Interviewer: The target is a DUF1858 domain-containing protein: MKVTEKTTLKKILNKKNVEEILAKNGVPCLSCPMAQFEIDKLEIGEVCKMYDLDLEKILKELNLPDGRRVKNNG

The starting antibody Fv is: VH: DVQLQESGPSLVKPSQTLSLTCSVTGDSITSGRWSWIRKFPGNRLEYMGYVFSDGSTFYNPSLKSRISITRDTSKNQYYLDLNSVTTEDTATYYCANGALIYWGQGTLVTVSA VL: DIVLTQSPATLSVTPGNSVSLSCRASQSVYSVLHWYQQKSHESPRLLIKAANQLHSGIPSRFSGSGSGTDFTLSINSVETEDFGMYFCQQYYTAPYTFGGGTKLEIK

Predicted complex (target, then binder):
């Protein structure tokens, strides 16, 4: 899945290990109970605007290949 | 630019409800989170809670039974009600956007008999 | 609740010298931490977001470092306008919490 500025936080959280990427870039905890009713509605672009975060950097990191170049990852 | 301005009484008697208004210009309160924070004498800051764009709220558990945050989107204003106040609620009250980047100027509310 | 412990409580410095202010979290907040300056009778002013990102319009003499539980705000060559209170604030999980503050004063 390619993550864009319009991708909801819920869809992003379906990717493995993304919470650490998000937290390292200053995005608040999204798996905490108080965030649950918001993650369906908030897009990553809106969060970055809200917190004045570097959207382009975050999107680049969220879209990095999982090491699946021509060779197997493993 | 986003600007926030608190308004309301500066003196409230114990057991009454403290009621404040935050007027927002430069952004719509139908988007994002909109927060209340207070600073006690002695420089301790406490996050009180927020209202989210769909009208849902988060309240600090320390205040849960006493706090209400509401809004009027037609006026682009949101409100703090804190019930049953005591002198320990004397503080400077701030409104701020959800990321706490833009803050109002703050309003001192004294709770005194 | 995540407790943020700031040290020292008061830091006296001669203008022109550099200082570092500490903020320690009771559990990891990763990099989801803000630093604020607050002068008397003013609202808090955001200096550093996400532990190390300088907020727009803030002088480059301010910088932030650290992640997880240990964070530092550094002020290189302190100016007279820098005196006041400094707070760290975690926004990783609600309720968001603030440190007790460090007062930066003229020596």
């Amino acid at each position: 899945m390619k993550v864009t500025e319009k991708t909801t936080l819920k869809k992003i959280l379906n990717k493995k290990n993304v919470e650490e990427i998000l937290a390292k870039n200053g995005v608040p905890c999204l798996s905490c109970p108080m965030a649950q009713f918001e993650i369906d509605k908030l897009e990553i672009g809106e969060v970055c605007k809200m917190y004045d975060l570097d959207l382009e950097k975050i999107l680049k990191e969220l879209n990095l290949p999982d090491g699946r170049r021509v060779k197997n990852n493993g | 630019d986003v600007q926030l301005q608190e308004s309301g009484p500066s003196l409230v008697k114990p057991s009454q409800t403290l009621s404040l208004t935050c007027s927002v210009t430069g952004d719509s309160i139908t988007s994002g989170r909109w927060s209340w924070i207070r600073k006690f004498p002695g420089n301790r800051l406490e996050y009180m809670g927020y209202v989210f764009s769909d009208g849902s709220t988060f309240y600090n558990p320390s205040l849960k039974s006493r706090i209400s945050i509401t809004r009027d989107t037609s006026k682009n204003q949101y409100y703090l009600d804190l019930n049953s106040v005591t002198t320990e609620d004397t503080a400077t009250y701030y409104c701020a956007n959800g990321a706490l980047i833009y803050w109002g100027q703050g309003t001192l509310v004294t709770v005194s008999a | 609740d995540i407790v943020l412990t700031q040290s020292p409580a008061t830091l006296s410095v001669t203008p022109g010298n550099s200082v570092s202010l500490s903020c320690r979290a009771s559990q990891s907040v990763y990099s989801v931490l803000h630093w604020y300056q607050q002068k008397s009778h003013e609202s808090p002013r955001l200096l550093i977001k996400a532990a190390n990102q300088l907020h727009s319009g803030i002088p480059s003499r301010f910088s932030g470092s650290g992640s997880g539980t240990d964070f530092t705000l550094s002020i290189n060559s302190v100016e007279t306008e820098d005196f006041g209170m400094y707070f760290c604030q975690q926004y990783y999980t609600a309720p968001y919490t603030f440190g007790g503050g460090t007062k930066l004063e003229i020596k």

Where do they meet?

Designer: At target helices and loops spanning Glu20 to Leu53, including a largely hydrophobic patch around Pro28, Met50 and Tyr51, and the acidic Glu38 and Asp52. Unprefixed residues are the target's, while H: and L: mark the antibody's heavy and light chains, each numbered sequentially. All structures and binding changes here are computed, not measured. Each variant is compared with the reference, the best design so far.

Interviewer: What happens with H:Asn97Trp, L:His55Tyr and L:Tyr92Thr?

Designer: Predicted binding is sharply reduced, and no reliable complex emerges. In the reference, L:Tyr92 in CDR-L3 rests on Pro28 and Cys29, with a backbone hydrogen bond to Cys29, while the other two only graze the target. Losing that ring may matter, but the replacements cannot be separated.

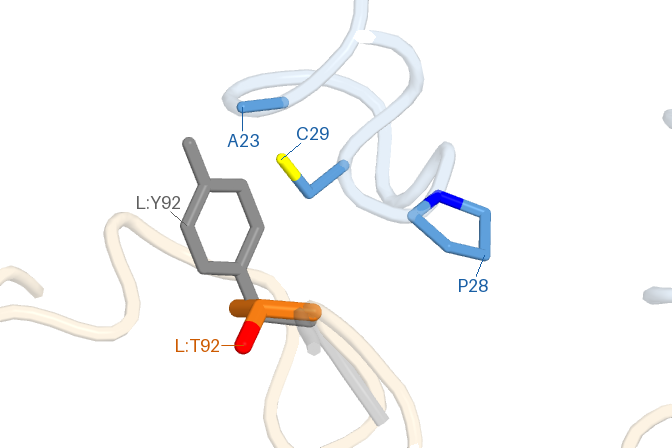
L:Tyr92Thr is overlaid on the reference pose near Ala23, Pro28 and Cys29, with the old side chain gray, the new orange and target residues blue. Dashes in these pictures mark polar contacts in a single prediction; the text counts only contacts that most of the models share.

Interviewer: And H:Arg33Phe, H:Ser53Tyr and H:Ile101Leu?

Designer: These are expected to enhance affinity, and the variant becomes the reference. In CDR-H1, H:Arg33 gives up a salt bridge to Glu38 and a hydrogen bond to Tyr51, and phenylalanine packs against Met50 and Tyr51. H:Tyr53 reaches Leu42 and Met50, where serine had no lasting contact. H:Leu101 keeps Asp52 but leaves Tyr51. Together, the new rings may cover enough hydrophobic surface to outweigh the lost polar bonds.

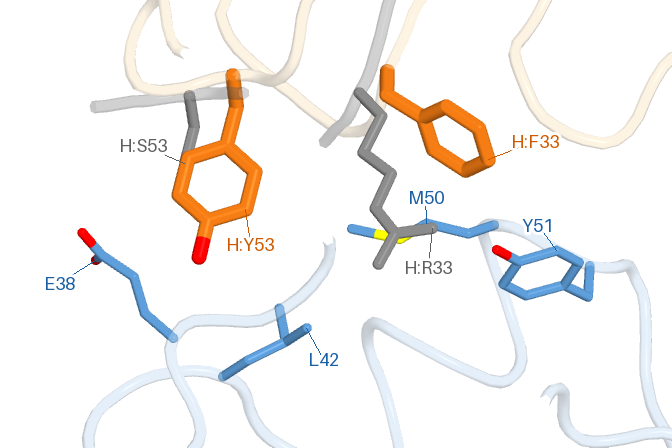
H:Arg33Phe and H:Ser53Tyr are shown with Glu38, Leu42, Met50 and Tyr51.

Interviewer: What about H:Phe33Val, H:Phe58Trp and L:Tyr92Val?

Designer: Predicted binding falls steeply, leaving no trustworthy pose. The original rings lie on Met50 and Tyr51, on Met34, and on Pro28 and Cys29, respectively. Valines may be too short to substitute, though tryptophan could also contribute.

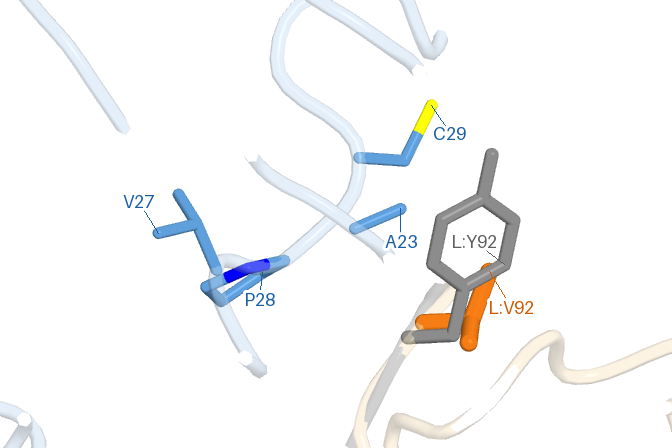
L:Tyr92Val is overlaid on the reference pose beside Ala23, Val27, Pro28 and Cys29.

Interviewer: H:Phe58Tyr alone?

Designer: Predicted binding is essentially unchanged, so the reference stays. Phenylalanine in CDR-H2 touches Met34, whereas tyrosine finds no stable partner, suggesting this contact contributes little.

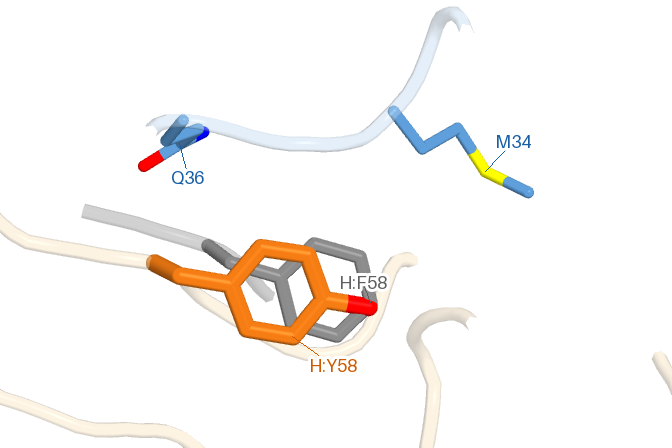
H:Phe58Tyr is shown with Met34 and Gln36.

Interviewer: How does L:Tyr96Ile fare?

Designer: It is expected to reduce affinity. This CDR-L3 tyrosine only brushes Tyr51, yet with isoleucine that contact vanishes and the pose shifts, separating H:Tyr53 from Met50 and L:Val32 from Val27. The ring may help position the antibody.

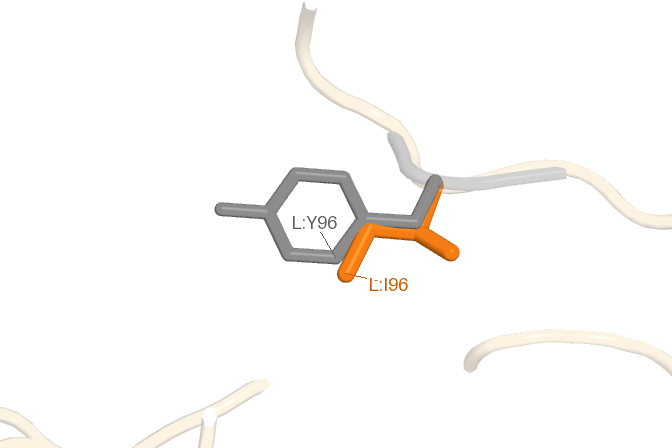
L:Tyr96Ile is shown with the old binder overlaid on the new pose and no target residue close enough to draw.

Interviewer: Take H:Phe33Tyr, L:Ser31Leu and L:Ala50Ser.

Designer: Predicted binding is reduced. H:Tyr33 keeps the packing and adds a hydrogen bond to Tyr51, L:Leu31 still meets Lys24, and L:Ser50 remains peripheral. These contacts don't explain the decline.

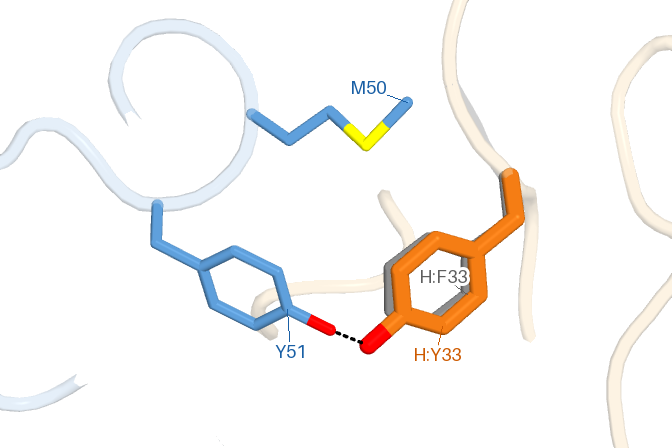
H:Phe33Tyr is shown against Met50 and Tyr51.

Interviewer: What of H:Tyr50Glu, H:Phe52Ile and L:Tyr91Asn?

Designer: The combination is expected to reduce affinity greatly, and its placement is uncertain. In the reference, H:Tyr50 skims Gln36, H:Phe52 leans on Phe37, and L:Tyr91 covers Gly26, Pro28 and Tyr51 while hydrogen-bonding to the Gly26 backbone. Removing these rings together plausibly strips away too much packing.

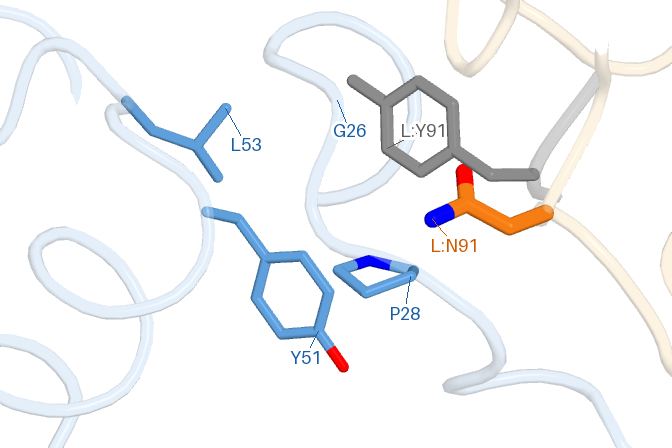
L:Tyr91Asn is shown with Gly26, Pro28, Tyr51 and Leu53.

Interviewer: And L:Ser31Ala with L:His55Phe?

Designer: Predicted binding is improved, making this the reference. In CDR-L1, alanine keeps serine's contact with Lys24 and gains a backbone hydrogen bond to Ala23. L:Phe55, like histidine, scarcely reaches Asp52. Meanwhile L:Val32 gains Pro28, and L:Lys49 bonds to the Asp52 backbone. The light chain seems to sit more snugly, though either replacement could be responsible.

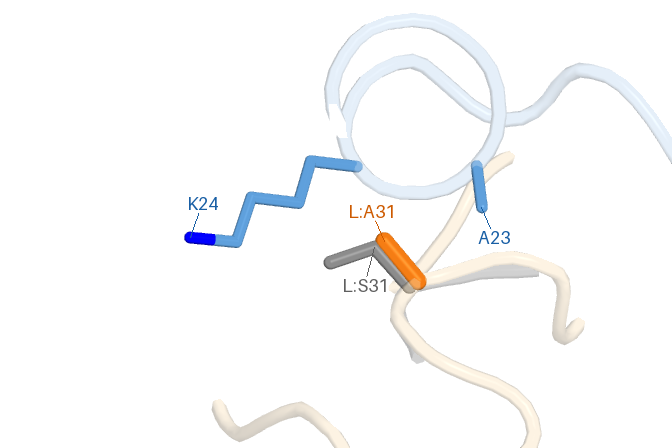
L:Ser31Ala is shown beside Ala23 and Lys24.

Interviewer: What does H:Tyr50Leu do?

Designer: It lowers predicted affinity. A faint contact with Gln36 becomes a faint one with Met34, and although some packing appears elsewhere, H:Tyr53 loses Met50. The tyrosine may support the arrangement of CDR-H2.

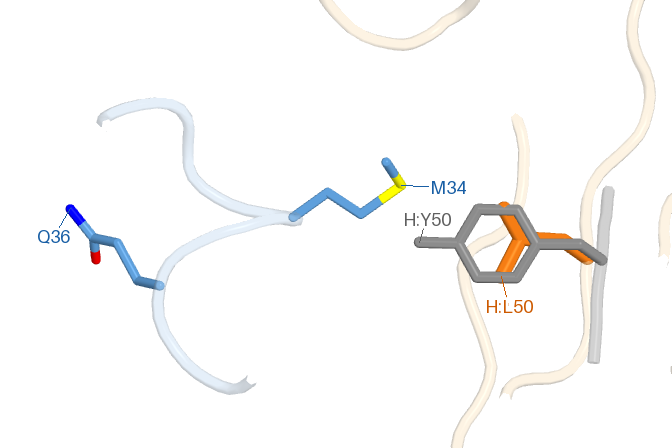
H:Tyr50Leu is shown with Met34 and Gln36.

Interviewer: And H:Leu100Gly?

Designer: This replacement is expected to enhance affinity and is carried into the reference. Neither residue makes a lasting target contact, but L:Tyr96 now hydrogen-bonds to Tyr51, while H:Ala99 stops packing there. Glycine's small size or flexibility may let CDR-H3 and its neighbors settle differently.

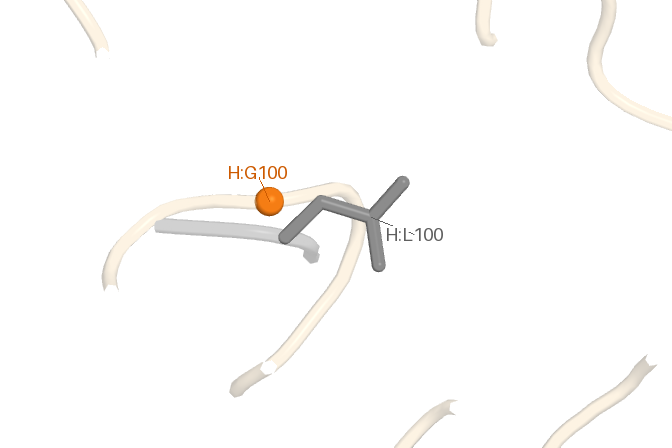
H:Leu100Gly is shown with no target residue close enough to draw.

Interviewer: What about H:Phe33Arg with H:Gly100Leu?

Designer: Predicted binding is much reduced. Arginine regains its Glu38 salt bridge and Tyr51 hydrogen bond and touches Met50, but H:Tyr53 leaves Leu42 and Met50. H:Leu100 stays clear of the target. The salt bridge apparently cannot compensate, although the leucine, already disfavored alone, probably shares the cost.

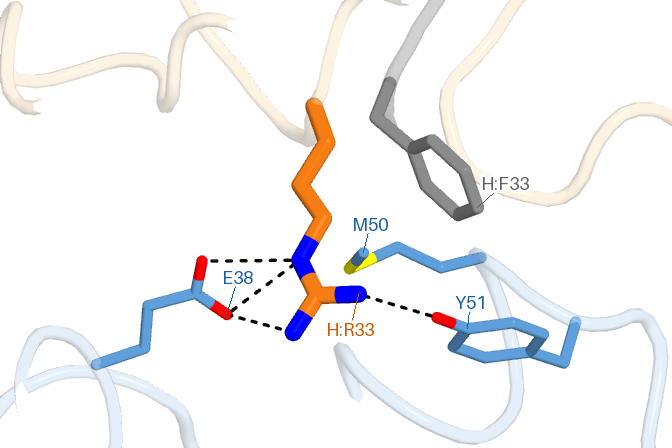
H:Phe33Arg is shown with Glu38, Met50 and Tyr51.

Interviewer: H:Gly32Ser, H:Phe33Ile and L:Ala31Ile?

Designer: A large drop in affinity is predicted. Position H:32 still grazes Met50, and H:Ile33 still meets Met50 and Tyr51. L:Ile31 spreads over Lys24, Asn25 and Gly26 but loses the Ala23 backbone bond, and the L:Tyr96 bond to Tyr51 also goes. Bulk at L:31 may displace the light chain.

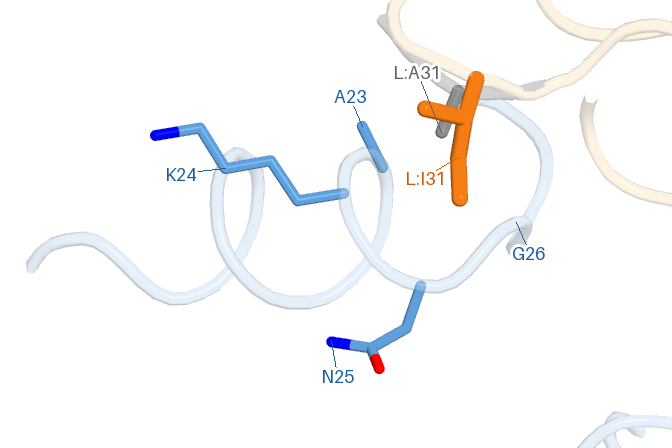
L:Ala31Ile is shown against Ala23, Lys24, Asn25 and Gly26.

Interviewer: How about H:Ser31Trp, L:Tyr91Phe and L:Tyr92Ile?

Designer: Predicted binding is severely reduced, with no dependable pose to inspect. H:Ser31 is marginal in the reference, near Lys49. Phenylalanine lacks the hydroxyl that presumably bonds to Gly26, and isoleucine removes the ring over Pro28, but neither effect is isolated.

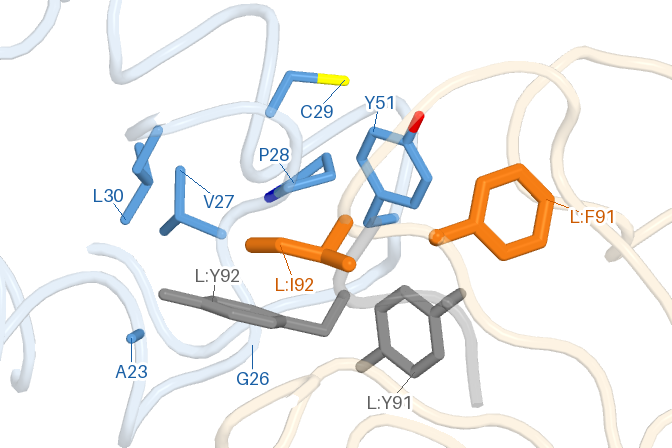
L:Tyr91Phe and L:Tyr92Ile are shown with target residues including Gly26, Pro28, Cys29 and Tyr51.

Interviewer: Consider L:Lys49Arg, L:Pro95Gly and L:Tyr96Gln.

Designer: These are expected to reduce affinity. Arginine preserves the framework lysine's salt bridge and backbone bond to Asp52. However, glycine loses proline's contact with Met34, and glutamine trades the Tyr51 hydrogen bond for a glancing touch on Gln36. The CDR-L3 changes look the likelier cause.

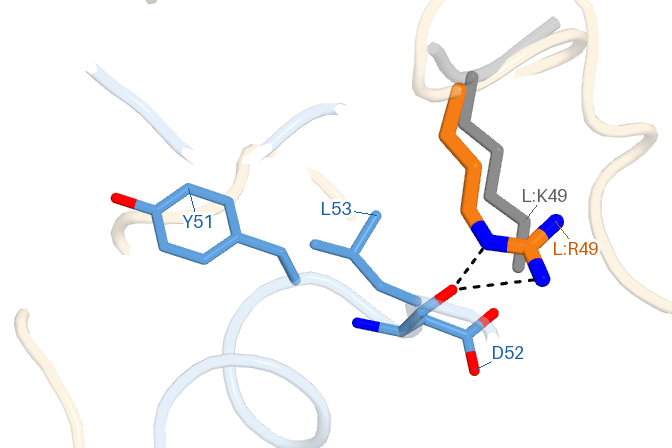
L:Lys49Arg is shown with Tyr51, Asp52 and Leu53.

Interviewer: And H:Tyr53Gly with L:Ala31Ile?

Designer: Predicted binding is far weaker. Glycine abandons Leu42 and Met50, and isoleucine again exchanges the Ala23 backbone bond for broader packing. Either loss could matter.

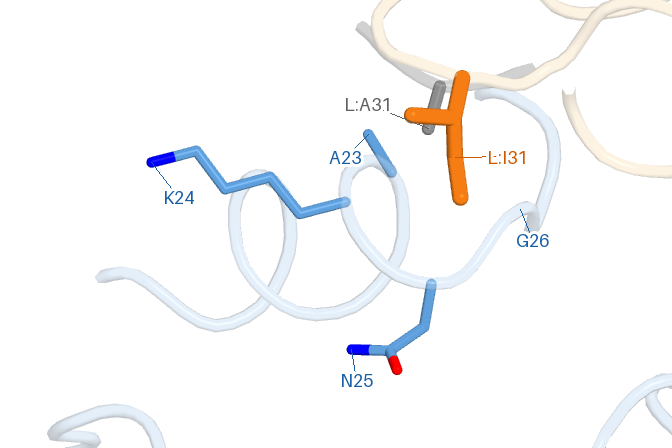
L:Ala31Ile is shown beside Ala23, Lys24, Asn25 and Gly26.

Interviewer: What does L:Tyr96Asn do?

Designer: It is expected to reduce affinity substantially. The Tyr51 hydrogen bond disappears, along with L:Tyr91 packing on Gly26 and L:Tyr92 packing on Pro28. Since isoleucine also fares poorly before that bond forms, the ring probably braces CDR-L3 as well.

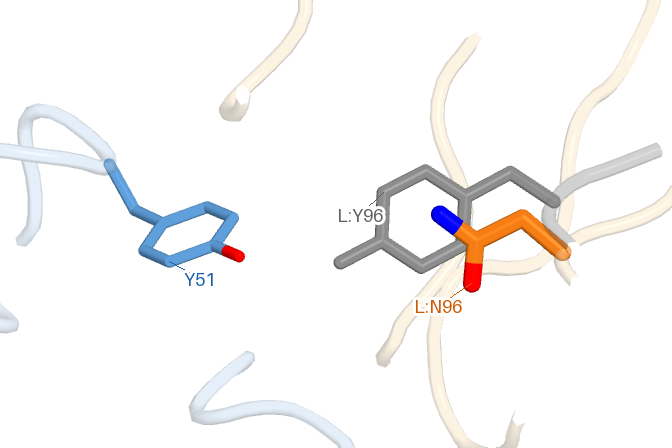
L:Tyr96Asn is shown with Tyr51.

Interviewer: Which design comes out best?

Designer: The one carrying H:Arg33Phe, H:Ser53Tyr, H:Leu100Gly, H:Ile101Leu, L:Ser31Ala and L:His55Phe. Its predicted binding is greatly improved over the start, with moderate confidence in the interface.

Its sequence is: VH: DVQLQESGPSLVKPSQTLSLTCSVTGDSITSGFWSWIRKFPGNRLEYMGYVFYDGSTFYNPSLKSRISITRDTSKNQYYLDLNSVTTEDTATYYCANGAGLYWGQGTLVTVSA VL: DIVLTQSPATLSVTPGNSVSLSCRASQSVYAVLHWYQQKSHESPRLLIKAANQLFSGIPSRFSGSGSGTDFTLSINSVETEDFGMYFCQQYYTAPYTFGGGTKLEIK

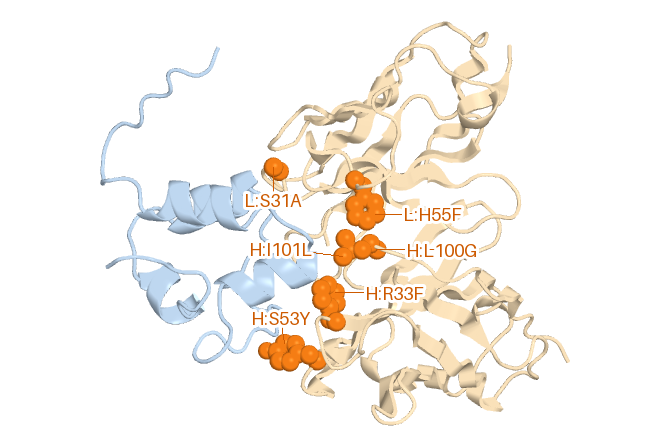
The final complex shows the target in pale blue, the binder in pale orange and side chains differing from the start as orange spheres.

Interviewer: So what does this target want?

Designer: The predictions favor aromatic cover for Leu42, Met50 and Tyr51 from H:Phe33 and H:Tyr53, and tyrosines at L:91, L:92 and L:96 engaging the Gly26 to Cys29 loop and Tyr51. They also favor a small L:31 beside Ala23, glycine at H:100 and tyrosine at H:50. The best design keeps a positive charge at L:49 facing Asp52, whereas the Glu38 salt bridge appears dispensable.

Variants that replace those rings with smaller side chains or enlarge L:31 have reduced predicted binding. The evidence is clearest at L:96, H:50 and H:100, where single replacements isolate the effect.